User: What is the target, and where does the binder sit on it?

Advisor: It is a winged helix-turn-helix domain-containing protein from Pseudomonas, possibly just one domain of it. The binder, a nanobody, is modelled against a patch of strands rich in aromatic side chains, together with the neighbouring loops.

User: Here is the target: MFVESSFHNDFFEETDGEVESGFYYFDNFCFGAKRKMLFFNGETVELGSRASHLLLILLKGCGKVQLKKNLLKAVWGTVVVEECNLRAQIYQIRRALSKGKNQRDILTVPGYGYMFVGSVWVCDCFS

And here is the starting nanobody: EVQLVESGGGLVQAGGSLRLSCVASGIGANVNNMAWYRQPPGNERDWVATIAGGRTRYADSVKGRFTVSRDNAKNTLYLQMNSLEPEDTATYYCWDAEKIIWGQGTLVTVSS

Predicted starting complex, target first:
């Protein structure tokens, strides 16, 4: 997954397979990027579509602060929403991840945004 | 439809070894993104090992003792279990992350 560092101004000439493929493993979780589905010990963990999309962005950017304005744009697009909507989605993700042993969480970086903390292993093997 | 079938479980003394197999069969079967889980008697299912792409990862409790591998030509996933301990007693399941399916499980009993 080496094509994510802001090449071509985030415009991947239409499809970027990395958005629609790959599996992210952390603790006892597995997140499938294509279906945006989260599993804990192989069992589905319910997340809404906004929360699932947000989690994908945070996992792709693991270890880096994701600015609030960028998260809002990425998940809601041109729809203008308040930051409380972002906080609500972050809460849902944190609740889903509370099943994990390490309690590795999404870090709030006050005044800036959010960061996924912890070791994330990505498998981009597809078909 | 793709099906997963585990085998190789049984009774073994502590310190012993077993090799589990998980065969994926059916149209579209592959073992690209696979994991082993185990469920000890009376306890919740817990992660053991994952093999995806060319890489593997293991739960801390089994590192150095268990090795996951696969044979793509046979669509078979393996779990080599060495230095078995009574705490390894469980039903072992393989899981396919791409197809979201489970095998039926194979019982491993480690006696002291």
């Amino acid at each position: 997954m080496f094509v994510e560092s802001s090449f071509h101004n985030d415009f991947f000439e239409e499809t970027d397979g990395e958005v629609e493929s790959g599996f992210y493993y952390f603790d006892n979780f597995c997140f499938g990027a294509k279906r945006k589905m989260l599993f804990f010990n192989g069992e589905t963990v319910e997340l809404g579509s906004r929360a699932s999309h947000l989690l994908l962005i945070l996992l792709k950017g693991c270890g880096k602060v994701q600015l609030k304005k960028n998260l809002l744009k990425a998940v809601w697009g041109t729809v203008v929403v308040e930051e409380c909507n972002l906080r609500a989605q972050i809460y849902q993700i944190r609740r889903a991840l509370s099943k994990g042993k390490n309690q590795r969480d999404i870090l709030t970086v006050p005044g800036y945004g959010y960061m996924f903390v912890g070791s994330v292993w990505v498998c981009d093997c597809f078909s | 439809e793709v099906q997963l079938v585990e085998s190789g479980g049984g009774l073994v003394q502590a310190g012993g070894s077993l090799r589990l197999s998980c065969v994926a069969s059916g149209i579209g079967a592959n073992v690209n993104n696979m994991a082993w889980y185990r469920q000890p008697p009376g306890n919740e299912r817990d992660w053991v090992a994952t093999i995806a792409g060319g890489r593997t990862r293991y739960a801390d409790s089994v590192k150095g003792r268990f090795t996951v591998s696969r044979d793509n030509a046979k669509n078979t996933l393996y779990l080599q279990m060495n230095s078995l301990e009574p705490e390894d007693t469980a039903t072992y399941y393989c899981w396919d992350a791409e197809k979201i399916i489970w095998g039926q499980g194979t019982l491993v009993t480690v006696s002291s």

How should I read the comparisons?

Advisor: Structures and outcomes alike are computed, with every binding verdict drawn from a predicted interface rather than a measurement. Each variant is compared with the template, the best design so far. Numbering is sequential along each chain, not by an antibody scheme, and mutations are always in the binder.

User: What does T50→N + R57→G do in CDR2?

Advisor: Predicted affinity is lower. In the template, T50 rests against target Y25 and W121, and R57 against W121. The variant has no reliable pose, so either mutation could be responsible.

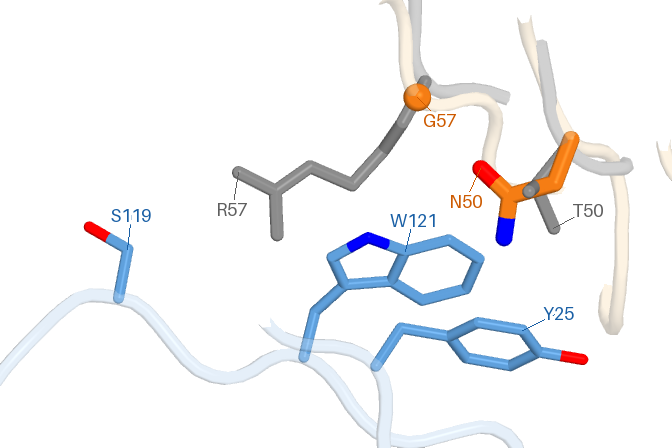
T50→N + R57→G near target Y25 and W121, with old side chains gray, new ones orange and target residues blue. Throughout, dashed lines are the polar contacts of just the one model drawn; the discussion ignores those that don't recur across predictions.

User: And T50→R?

Advisor: The predicted effect is strongly negative. The complex can no longer be modelled with confidence. A long, charged arginine probably fits poorly where threonine meets the target's two aromatic rings.

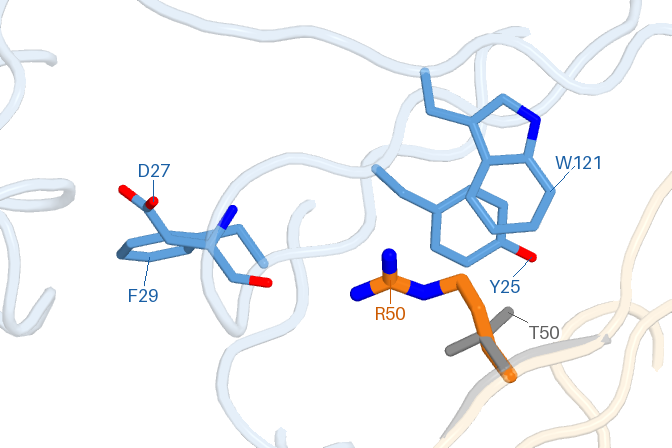
T50→R laid onto the template's pose, near target Y25 and W121.

User: What about R55→G + E98→G?

Advisor: Predicted affinity is essentially unchanged, and the template stays. Position 55 almost loses touch with target W121, and CDR3 position 98 leaves target F23. The hydrogen bond to target R35 survives because it uses the binder's backbone. Neither side chain seems essential here.

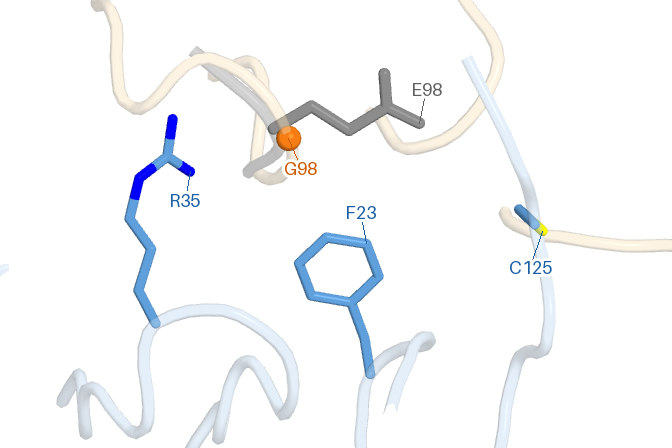
E98→G beside target F23, R35 and C125.

User: How does N30→G + N33→T fare in CDR1?

Advisor: It is expected to reduce affinity. Position 30 has no stable contact either way. T33 still lies against target F23 but lacks asparagine's hydrogen bond to target Y25, a plausible cause that this pair cannot isolate.

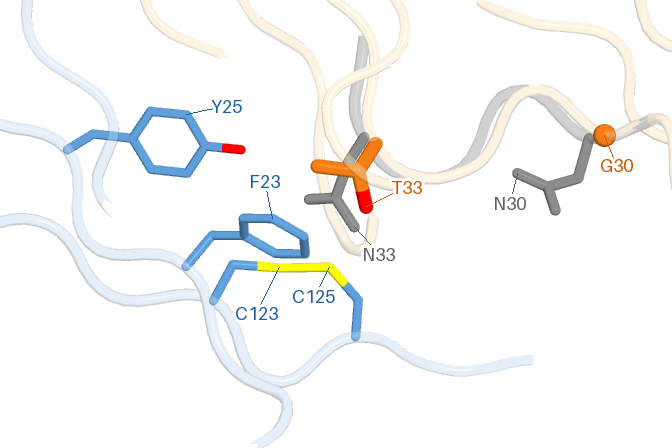
N30→G + N33→T near target F23, Y25 and C123.

User: And A52→K + T56→G?

Advisor: Predicted affinity is much lower, with no dependable pose. A52 nestles among target Y25, W121 and C123, whereas T56 makes no lasting contact. Lysine may be too large for that space, though glycine could also loosen CDR2.

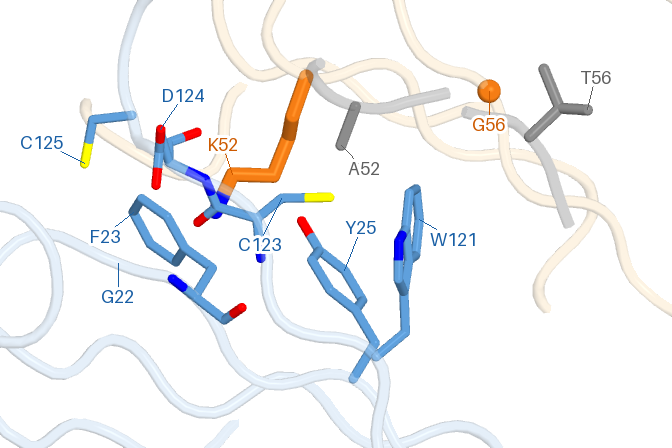
A52→K + T56→G near target Y25, W121 and C123.

User: What happens with A52→G + R57→G?

Advisor: The predicted effect is negative. G52 only grazes target C123 and D124, and G57 hardly reaches target W121. The pose shifts: binder G53 gains a backbone hydrogen bond with target D124, but binder Y37 leaves target G42 and T50 leaves W121. The removed side chains probably help seat the nanobody.

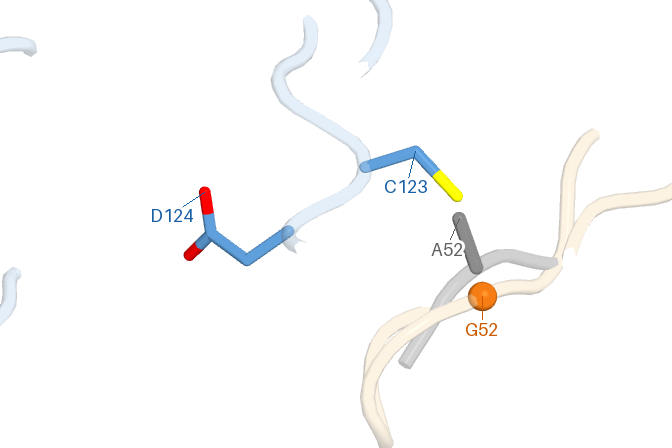
A52→G near target C123 and D124, with the old binder laid onto the new pose.

User: What about N32→Y?

Advisor: This is expected to enhance affinity, and it becomes the template. Asparagine in this CDR1 position only brushes target C125 and S127, while tyrosine packs against C125 and F126. Binder N30 now reaches F126 too, and binder N33 and E98 hydrogen-bond to the target backbone at D124 and F126, respectively. The broad ring appears to settle the target's tail against the binder.

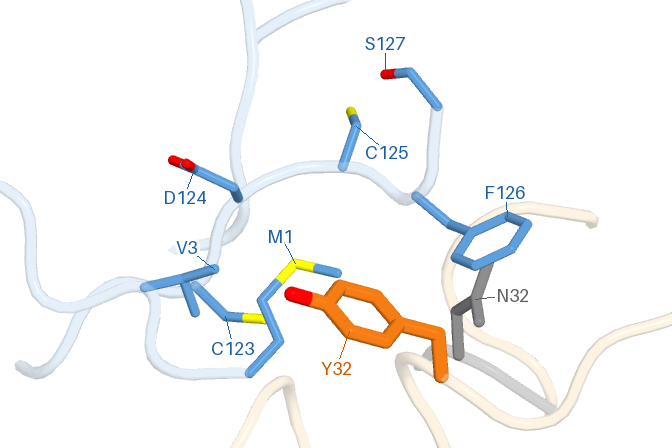
N32→Y beside target C125, F126 and S127.

User: And Y32→T?

Advisor: Predicted affinity is lower. Threonine keeps target C125 but misses F126. Binder N30 also loses F126, and N33 loses its bond to target D124, though it gains contact with C125. A hydroxyl on a short side chain seems a poor substitute for the ring.

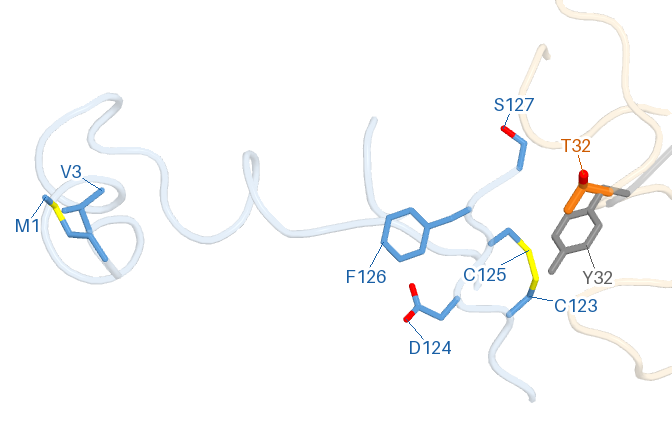
Y32→T beside target C125 and F126.

User: What does R55→A + I100→T do?

Advisor: It is expected to reduce affinity. A55 keeps target W121 but loses F2. In CDR3, I100 covers target R35, M37 and F39, while the smaller, more polar threonine reaches only F39. Several CDR1 contacts also go. Since shortening R55 was tolerated earlier, I100→T is the likelier cause, though it is not isolated.

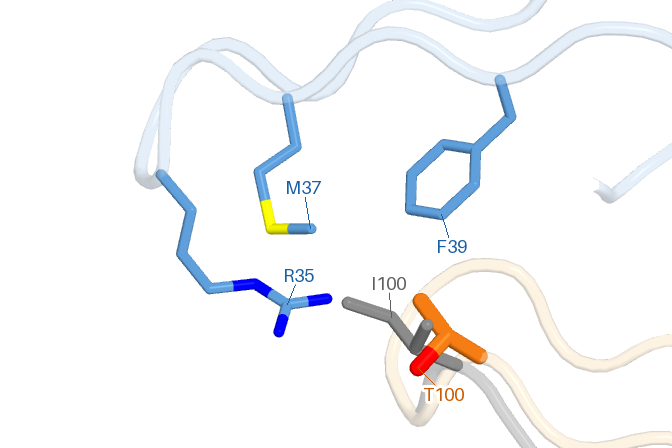
I100→T beside target R35, M37 and F39.

User: And A97→V + E98→M?

Advisor: The predicted effect is strongly negative, and no trustworthy pose emerges. Both original residues lie against target F23, and E98 now also engages target C125 and F126. Valine might crowd F23, or methionine might disrupt the polar contact with the tail.

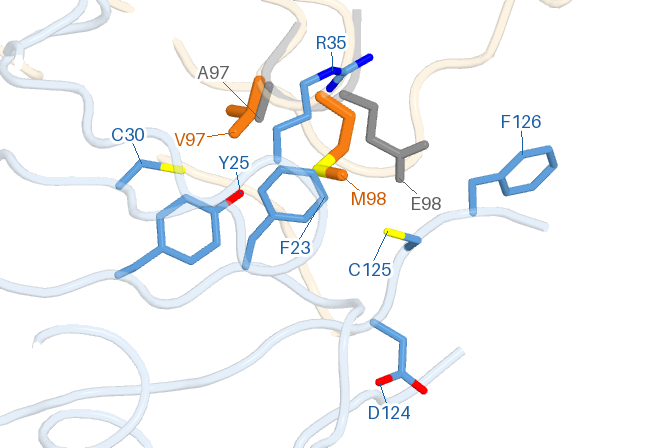
A97→V + E98→M laid onto the template's pose, near target F23, R35 and F126.

User: How about G54→K + R55→Q?

Advisor: Predicted affinity is higher, so both mutations enter the template. G54 only skims target M1 and F2, and K54 has no steady partner. Q55 gives up F2, keeps target W121 and adds a hydrogen bond to the backbone of target V122. An amide suits an exposed strand edge, which may explain the gain, although lysine could contribute indirectly.

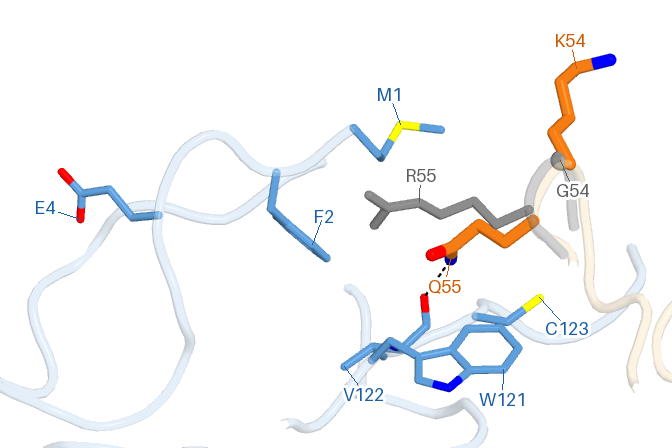
G54→K + R55→Q near target F2, W121 and V122.

User: What about G53→P + R57→Y?

Advisor: This is expected to reduce affinity sharply, and the pose becomes uncertain. G53 lightly touches target C123, and R57 lies on target W121. Proline may force an awkward turn in CDR2, or tyrosine may fit W121 badly.

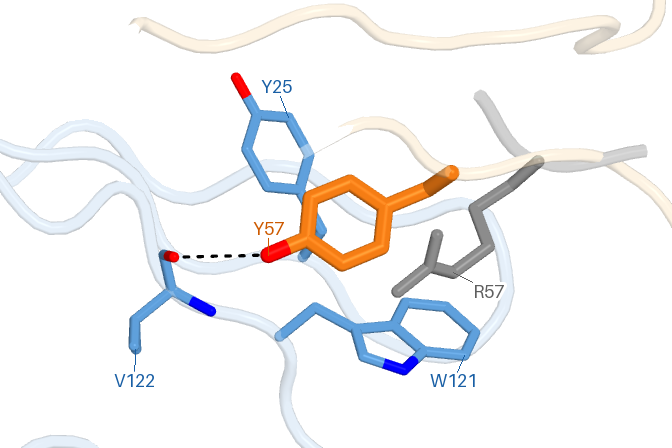
R57→Y near target Y25, W121 and V122.

User: And Y32→S + R57→V?

Advisor: Predicted affinity is far lower. In this template Y32 spans target C123 through F126 and hydrogen-bonds to D124, whereas serine scarcely touches C125. Binder N30, N33 and E98 lose tail contacts too. V57 still meets target W121, so suspicion falls mainly on the missing ring.

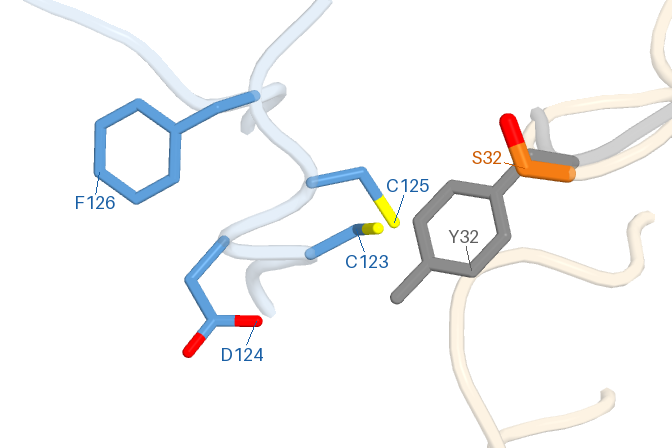
Y32→S beside target C123 through F126.

User: What does Y32→A + T50→S give?

Advisor: The predicted effect is strongly negative. Neither new residue holds a steady contact, so support goes from both the target's tail and its Y25 and W121 rings. The bonds from binder N33 to target D124 and from binder Q55 to target V122 also disappear.

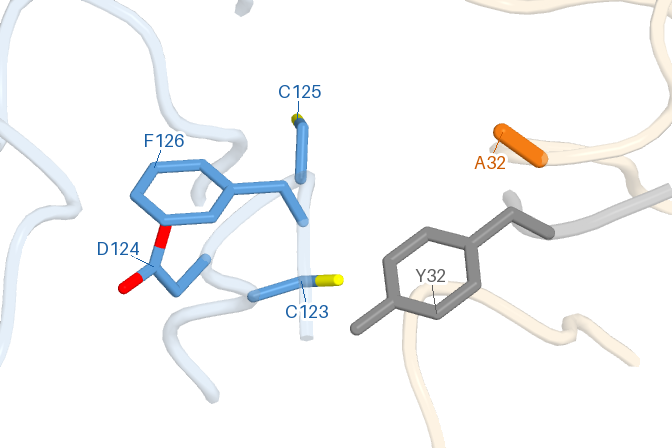
Y32→A beside target C123 through F126.

User: And N30→R + Y32→N?

Advisor: It is expected to reduce affinity. Both positions lose target F126 and merely brush C125, and binder N33 and E98 lose their bonds to the tail's backbone. This roughly undoes the gains from tyrosine, with no sign that arginine compensates.

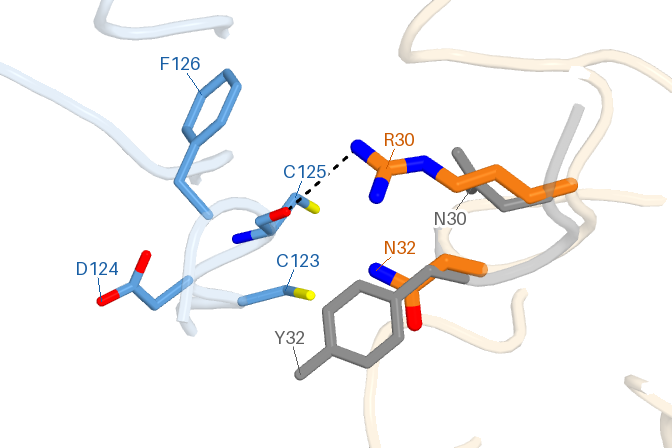
N30→R + Y32→N near target C123 through F126.

User: How does Y32→A + T50→Q fare?

Advisor: Predicted affinity is much lower. A32 makes only a glancing contact with target C125. Q50 still packs against target Y25 and W121, but binder Y37 loses its packing on target G42, hinting at altered seating. The two mutations' shares cannot be separated.

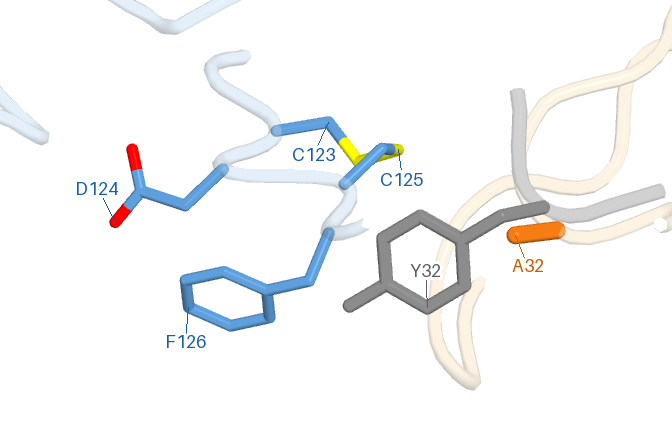
Y32→A beside target C123 through F126.

User: What about T50→S alone?

Advisor: The predicted effect is strongly negative. Serine keeps target W121 but loses Y25. Binder N33 gains a bond to Y25, yet N30, Y32 and N33 each lose a tail contact. Only a methyl group has gone, so threonine's exact shape probably helps position the wider interface.

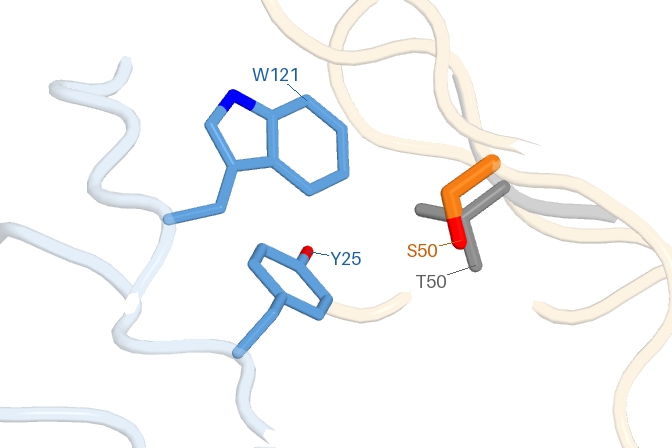
T50→S beside target Y25 and W121.

User: And V31→L + M34→V?

Advisor: This is expected to enhance affinity, and both mutations join the template. Neither CDR1 position contacts the target steadily, before or after. Nearby, binder N33 regains its hydrogen bond to target Y25 and packs against target C123. The pair may adjust the loop's shape, but the contacts do not show how.

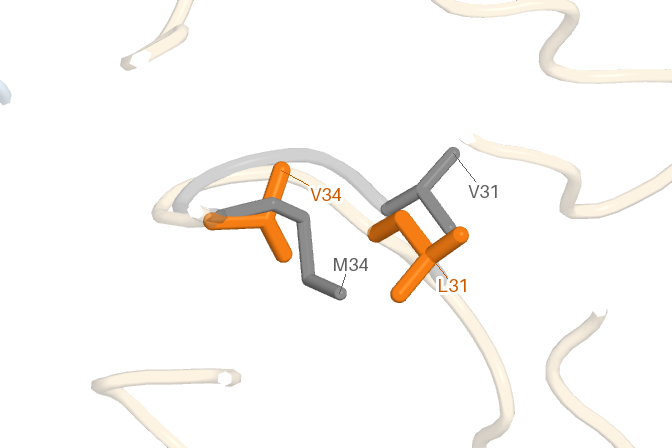
V31→L + M34→V, with no target residue close enough to be drawn.

User: What does Y32→L do?

Advisor: Predicted affinity is lower. Leucine meets target F126 and S127 instead of spanning C123 through F126, and it cannot hydrogen-bond to D124. Binder N33 trades its backbone partner D124 for C125, and E98 gains bonds to S127, while N30 loses F126. Hydrophobic bulk alone seems to hold the tail in a less favorable arrangement.

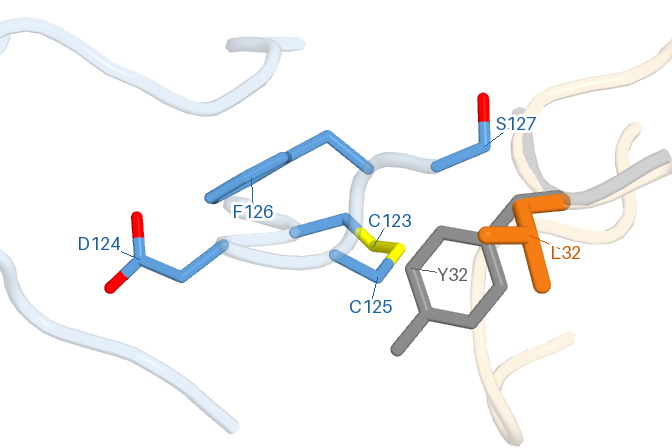
Y32→L beside target C123 through S127.

User: Which design comes out best overall?

Advisor: The one carrying V31→L + N32→Y + M34→V + G54→K + R55→Q. Its predicted affinity is far higher than the starting design's, and its interface is modelled with confidence.

Its sequence is: EVQLVESGGGLVQAGGSLRLSCVASGIGANLYNVAWYRQPPGNERDWVATIAGKQTRYADSVKGRFTVSRDNAKNTLYLQMNSLEPEDTATYYCWDAEKIIWGQGTLVTVSS

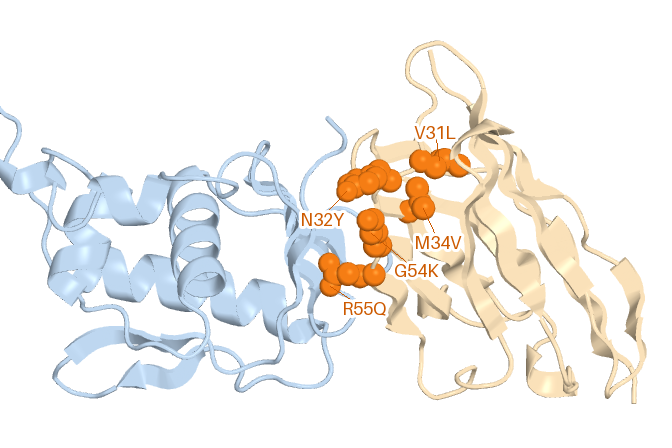
The whole final complex, with the target pale blue, the binder pale orange and side chains that differ from the start as orange spheres.

User: So what does this target want from a binder?

Advisor: The predictions favor compact side chains against target Y25 and W121: threonine at binder position 50 and alanine at 52, flanked by R57 and by an amide at 55 that can reach the backbone of target V122. Along the target's C123 to F126 tail, they favor tyrosine at 32 for both packing and hydrogen bonding, with N33 linking target Y25 and D124. L31 and V34 appear to help as a pair, without direct contact.

In CDR3, they favor keeping A97 against target F23 and hydrophobic I100 over target M37 and F39, although these were only changed alongside other positions. Binder W95 and framework residues Y37, R45, D46, W47 and W102 cover target N28, C30, F39 and the N41 to E43 loop, including a salt bridge from R45 to E43. They were never varied, so their preferences remain open.

The predictions argue against replacing Y32 with a small or aliphatic residue, and against making T50 either larger or smaller. Less certainly, they disfavor lysine or glycine at 52, proline at 53 and removing the side chain at 57.